The site on this DUF1829 domain-containing protein from Staphylococcus posed a mixed chemical problem. It presented a strand with backbone groups available for hydrogen bonding, and around it aromatic side chains interspersed with acids and lysines. A binder had to cover nonpolar surface while accommodating the nearby charges.

The target sequence was: ALHDFVLAISDISNLSILKKENIKSLFKDEVIQYFLRNRNIYPNIFPEFKVEGKSKLTHSFEAVFPDKTTEYVKTIKHLNTNSAKNALFDWDDVEEYRSKTYDSNARLNIITINSDDTSESVLTMLSQYNVDILSFDNKKQLEKNSAIYRSLGA

The starting design, an 84-residue minibinder, was: MARIVFAARDEENGKEIYYVVSEDEGGPTLRRATPDDPELQEFLRENPEGVIDDPSVLLLAYAYLRRGYSHSEAKRLAREEARQ

All structures and binding effects were predicted from modelled interfaces, and none was measured. Each mutant was compared with its parent, the best design up to that point, and all substitutions were in the binder.

Per the model, binding after Glu12 to Met, Arg32 to Val and Leu59 to Phe moved sharply downward. In the parent, Glu12 sat near the like charge of target Glu96, Arg32 formed a salt bridge with that acid, and Leu59 lay against target Phe49 and Pro66. The mutant could not be placed reliably. Losing the salt bridge may have mattered, but no substitution was isolated, and none was kept.

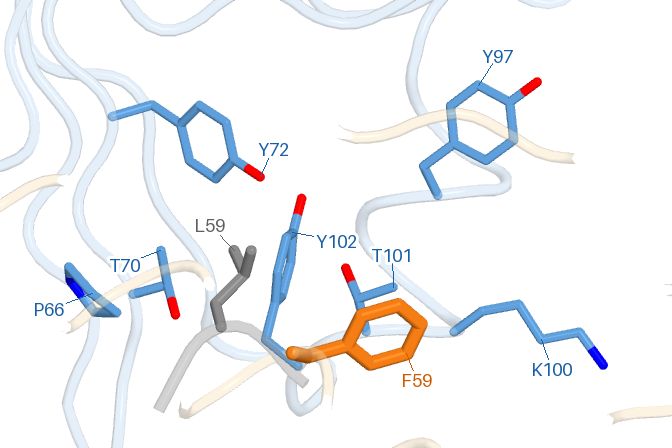
Leu59 to Phe is overlaid on the parent's pose near target Pro66, Tyr72 and Tyr102, with the old side chain gray, the new one orange and target residues blue. The close-ups each come from a single predicted structure, whose polar contacts are dashed; the text follows the consensus of the predictions, so the two can differ.

The mutant with Thr29 to Glu, Leu30 to Met and Arg32 to Thr was predicted to be less able to bind, and was dropped. Glu29 still leaned on target Lys50. Met30 preserved the backbone hydrogen bonds to target Lys50 and Glu52 but traded target Val51 for Tyr97. Thr32, short and neutral, only grazed the target and lost the salt bridge, a plausible part of the cost.

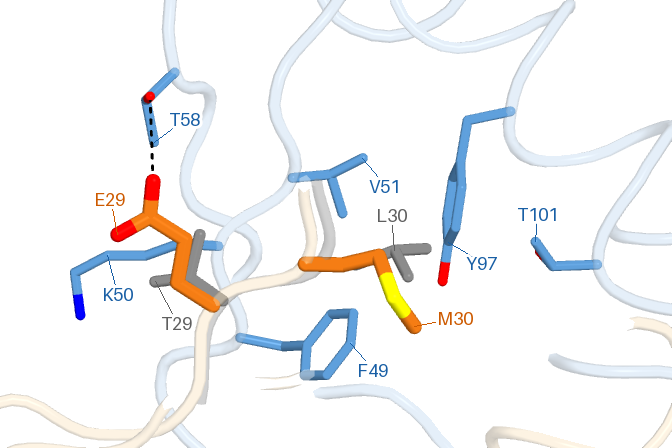
Leu30 to Met and Thr29 to Glu are shown with target Phe49, Lys50, Val51 and Tyr97.

Under Thr29 to Val, Arg32 to Tyr and Leu59 to Lys, computed affinity went down steeply, so the parent stayed. No dependable binding geometry emerged. The substitutions removed the charge paired with target Glu96 and introduced one where leucine had met target Phe49 and Pro66. Either change could have hurt.

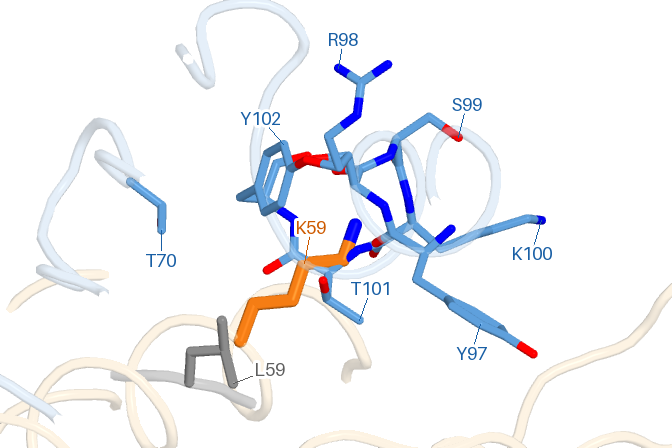
Leu59 to Lys is overlaid on the parent's pose near target Tyr97, Lys100 and Tyr102.

The Thr29 to Gln mutant and the parent were predicted to bind about the same. Both side chains rested against target Lys50, suggesting that this strand position could accept a longer neutral polar group without profiting from it. Threonine was retained.

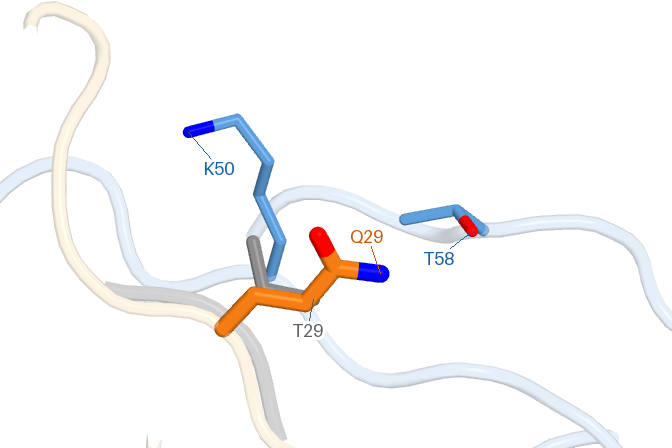
Thr29 to Gln is shown with target Lys50 and Thr58.

What Pro28 to Phe produced was much weaker predicted binding. Proline had touched target Phe49 while its backbone hydrogen-bonded to that of target Lys50. The mutant's placement was uncertain, but a large ring may have crowded the spot where the two strands met. It was rejected.

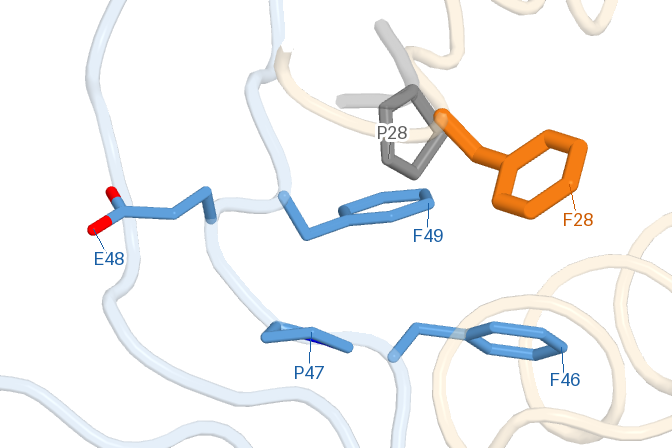
Pro28 to Phe is overlaid on the parent's pose beside target Phe46, Pro47, Glu48 and Phe49.

Modelled binding after Gly27 to Leu moved upward. Glycine had scarcely reached target Lys50, whereas leucine settled against target Glu48, probably covering the nonpolar stem of that acid. Binder Leu59 and Leu60 gained contact with target Phe46 and Pro66, respectively. A backbone hydrogen bond from binder Gly26 to target Lys50 disappeared, and one from binder Gln84 to target Lys68 appeared. This mutant became the parent.

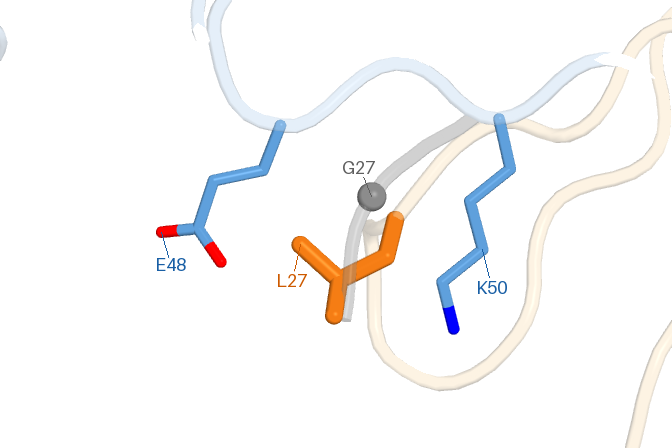
Gly27 to Leu is shown with target Glu48 and Lys50.

Pro55 to Lys, Leu60 to Ile and Ala82 to Arg together left the binder far less able to bind in the model. Pro55 had contacted target Thr101, Leu60 had met target Pro66, and Ala82 had brushed target Lys68. Arginine near that lysine, a looser loop or a beta-branched helix residue might each have been costly, but no trustworthy complex was available to inspect. The set was discarded.

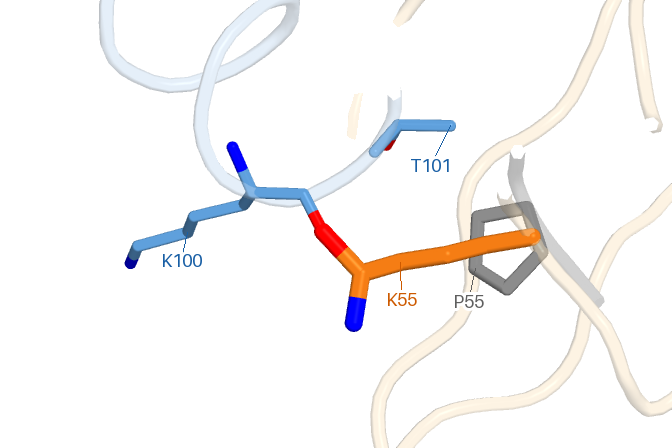
Pro55 to Lys is shown with target Lys100 and Thr101.

Under Asp10 to His, Pro28 to Glu and Leu59 to Gln, predicted affinity fell far below that of the parent, which was kept. Asp10 had formed a salt bridge with target Lys100, Pro28 had adjoined target Phe49, and Leu59 had sat among target Phe46, Phe49 and Tyr102. The new contacts could not be established. Removing an ion pair while making two nonpolar contacts polar offered a likely, if unseparated, explanation.

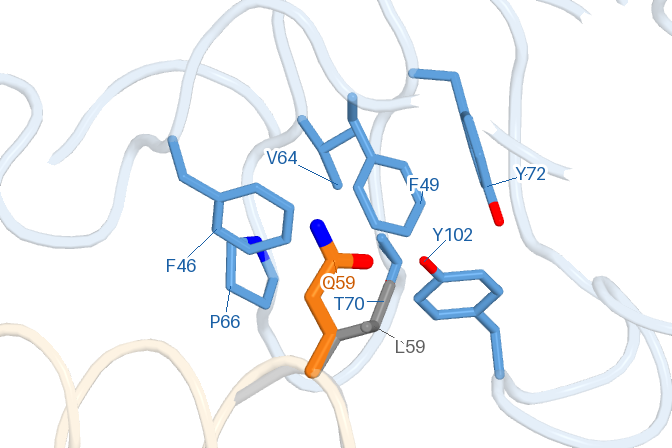
Leu59 to Gln is overlaid on the parent's pose among target Phe46, Phe49, Tyr72 and Tyr102.

Set against the parent, the Tyr62 to Met mutant was computed to bind much more weakly. Methionine still reached target Phe46, as tyrosine had, although binder Leu60 lost target Pro66. A flexible chain may have been a poor replacement for ring-to-ring contact, but these modest differences did not fully explain so large a drop. Tyrosine stayed.

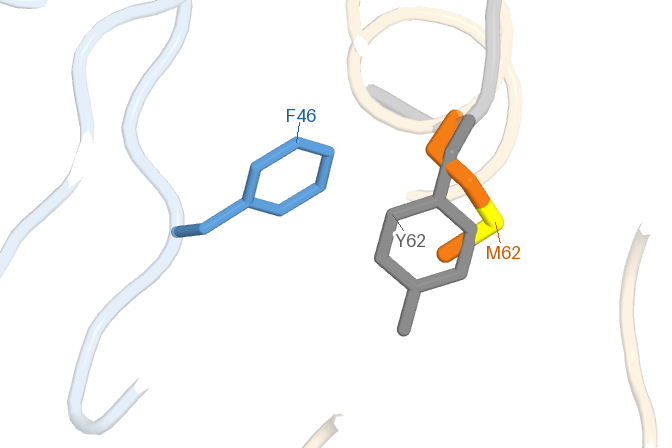
Tyr62 to Met is shown with target Phe46.

What Asp10 to Gly, Leu59 to Glu and Arg66 to Glu produced was far weaker modelled binding. The salt bridge to target Lys100 was no longer possible, and acids replaced two side chains that had lain against target Phe46. Carboxylates are costly to strip of water beside nonpolar rings, which may have contributed, though the model settled on no clear arrangement. The parent stood.

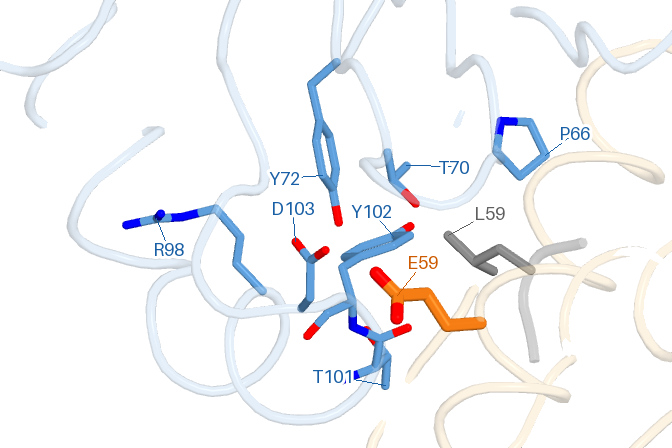
Leu59 to Glu is overlaid on the parent's pose near target Pro66, Tyr72 and Tyr102.

Per the model, binding after Leu60 to Phe moved downward. Leucine's contact with target Pro66 gave way to contacts with target Asp67 and Tyr102. Binder Arg32 gained a backbone hydrogen bond to target Glu52, while binder Arg67 lost its hydrogen bond to target Asn44. The larger ring appeared to shift the interface without improving the fit, and it was not adopted.

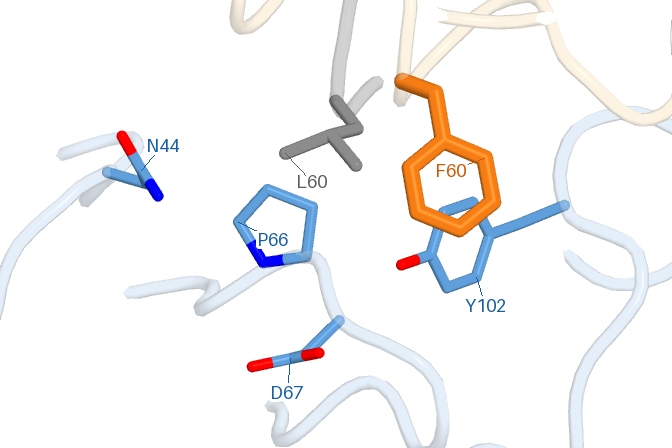
Leu60 to Phe is shown with target Asn44, Pro66, Asp67 and Tyr102.

The Leu30 to His mutant was predicted to be much less able to bind, and was set aside. Leucine had nestled against target Phe49, Val51 and Thr101 while its backbone paired with target Lys50 and Glu52. Histidine gave no reliable complex. Its rigid, polar ring presumably suited this largely nonpolar spot poorly.

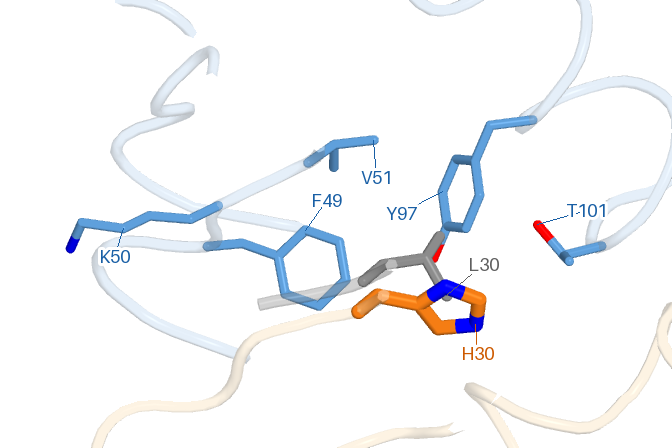
Leu30 to His is shown with target Phe49, Lys50, Val51 and Thr101.

Under Leu59 to Pro, expected affinity went down sharply. Leucine had reached from a binder helix to target Phe46, Phe49 and Tyr102, and the mutant could not be positioned with confidence. Proline is shorter and lacks the amide hydrogen used in helical bonding, so it may have damaged both packing and helix. The parent was unchanged.

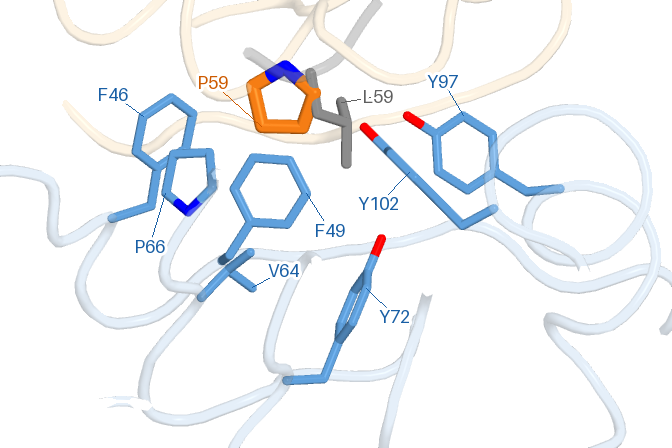
Leu59 to Pro is shown with target Phe46, Phe49, Tyr72 and Tyr102.

Compared with the parent, the mutant carrying Glu11 to Gln, Leu59 to His and Arg83 to Lys bound far more weakly in the model. Glu11 had only skimmed target Lys100, and Arg83 had no consistent partner. Suspicion therefore fell on a polar histidine among the target's aromatic rings, although the combined changes and an unresolved geometry left that unproven. None was carried forward.

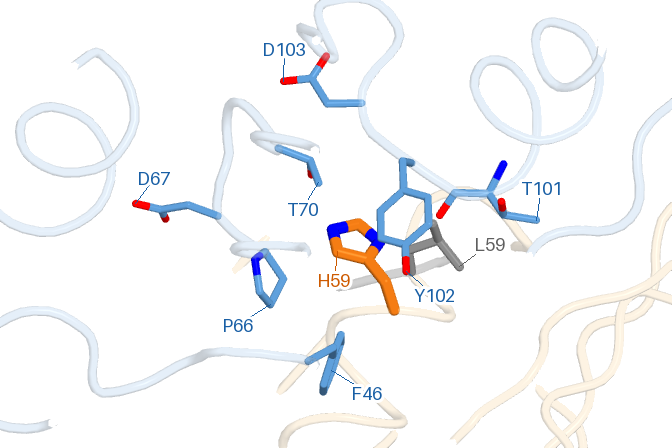
Leu59 to His is shown with target Phe46, Pro66, Thr70 and Tyr102.

Thr34 to Ser, Ser56 to Ala and Arg67 to Gln produced weaker predicted binding and were dropped. Position 34 had no lasting contact before or after, and Ala56 met target Thr101 more firmly than serine had. Gln67 lost arginine's hydrogen bond to target Asn44. Binder Leu59 and Arg66 also came away from target Phe46, and binder Leu60 from target Pro66, so poorer seating of the helix may have been responsible.

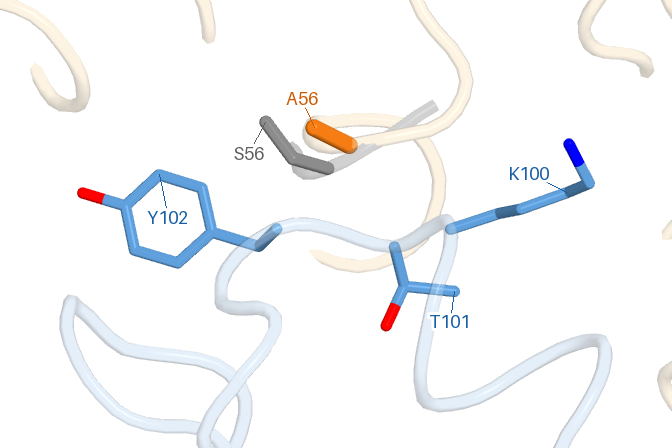
Ser56 to Ala is shown with target Lys100, Thr101 and Tyr102.

Computed binding after Pro28 to Gly moved strongly upward. Glycine gave up proline's contact with target Phe49 but kept the backbone hydrogen bond to target Lys50. Binder Leu27 now reached target Pro47, while binder Arg67 lost its bond to target Asn44. The contacts alone hardly accounted for the size of the gain. Taken with the phenylalanine result, it suggested that minimal bulk and a freer backbone let the strand fit better. Gly28 joined Leu27 in the parent.

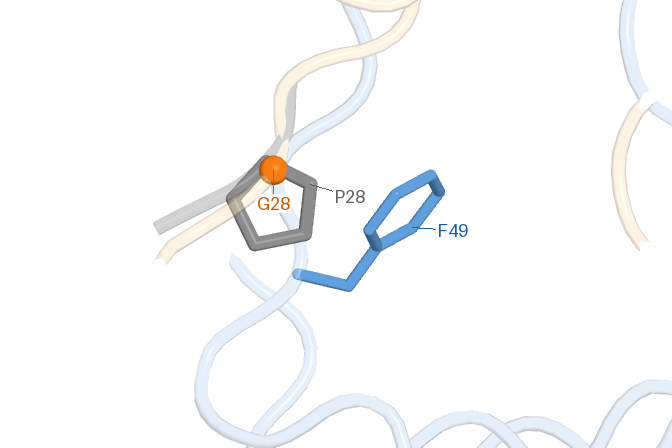
Pro28 to Gly is shown beside target Phe49, with the earlier binder overlaid on the mutant's pose.

The mutant with Ala2 to Pro, Leu59 to Tyr and Glu81 to Tyr was predicted to be better able to bind. Tyr59 retained target Phe46 and Phe49, exchanged target Tyr102 for Val64, Thr70 and Tyr72, and hydrogen-bonded to the last of these. Glu81 had faced the like charge of target Asp67, whereas Tyr81 hydrogen-bonded to that acid and lay against target Lys68 and Leu152. Position 2 had no regular partner either way. Both tyrosines looked useful, but the credit could not be divided. All three substitutions entered the parent.

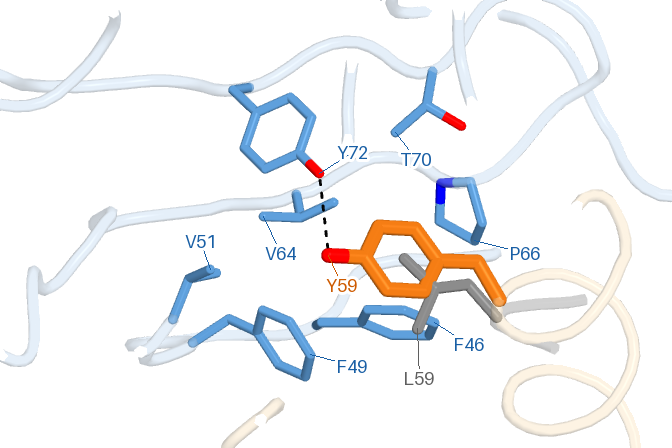
Leu59 to Tyr is shown with target Phe46, Phe49, Val64, Thr70 and Tyr72.

Under Tyr59 to Trp, modelled affinity went down. Tryptophan kept target Phe46 and Phe49 and a hydrogen bond to target Tyr72, but lost the close packing with target Val64, Thr70 and Tyr72. The wider indole probably matched this pocket less well, and tyrosine was retained.

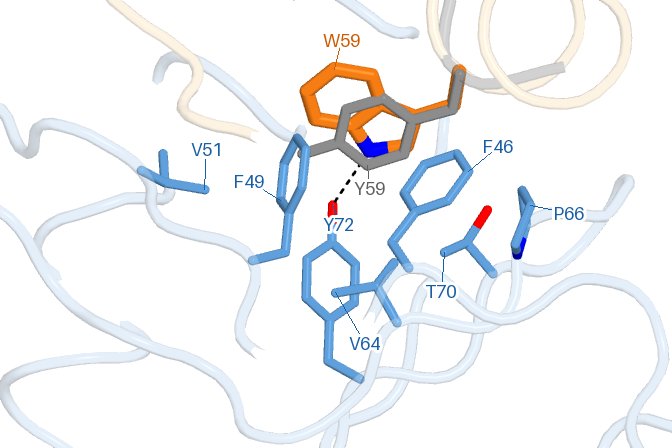
Tyr59 to Trp is shown with target Phe46, Phe49, Val64, Thr70 and Tyr72.

The Arg67 to Gly mutant and the parent were expected to bind about equally. In this parent, Arg67 again hydrogen-bonded to target Asn44. Glycine made no persistent contact, and binder Tyr62 lost target Phe49, which implied that neither interaction contributed much here. Arginine stayed.

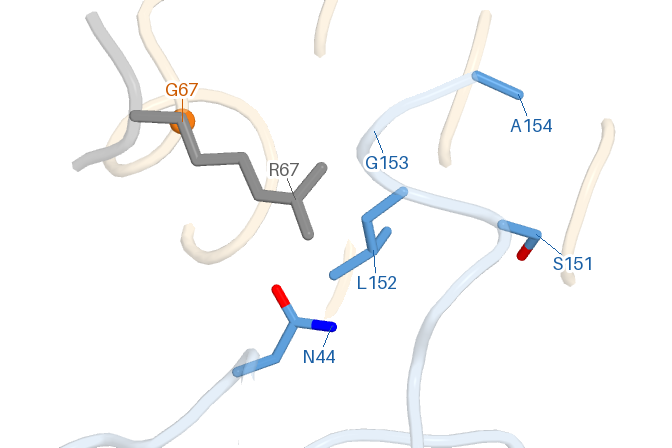
Arg67 to Gly is shown with target Asn44, Ser151 and Leu152.

The best design overall carried Ala2 to Pro, Gly27 to Leu, Pro28 to Gly, Leu59 to Tyr and Glu81 to Tyr. It was predicted to bind far better than the starting design, through a confidently modelled interface.

Its sequence was: MPRIVFAARDEENGKEIYYVVSEDEGLGTLRRATPDDPELQEFLRENPEGVIDDPSVLYLAYAYLRRGYSHSEAKRLAREYARQ

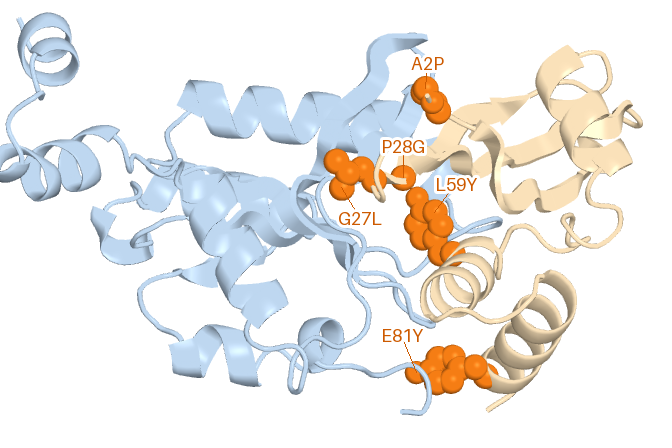
The whole final complex is shown with the target pale blue, the binder pale orange and the side chains that differ from the start as orange spheres.

The predictions favored a binder that engaged this target with both a strand and a helix. On the strand, the backbones of binder residues 28 and 30 paired with target Lys50 and Glu52. The preferred residues were leucine at 27 against target Pro47 and Glu48, glycine at 28, and leucine at 30 against target Phe49 and Tyr97. Position 29 accepted threonine or glutamine. Binder Arg32 opposite target Glu96 seemed worth keeping, although it was never changed alone.

On the helix, the predictions favored tyrosines at binder positions 59 and 62 around target Phe46 and Phe49, with Tyr59 also hydrogen-bonding to target Tyr72, and leucine at 60. A neutral hydrogen-bonding tyrosine at binder position 81 appeared to suit target Asp67, though it arrived only in combination, and the side chain at binder position 67 was dispensable. The substitutions to avoid were phenylalanine at 28 or 60, histidine at 30, methionine at 62, and proline or tryptophan at 59. Charged or smaller polar residues at 59, and phenylalanine there, also fared badly in the model, but only alongside other changes.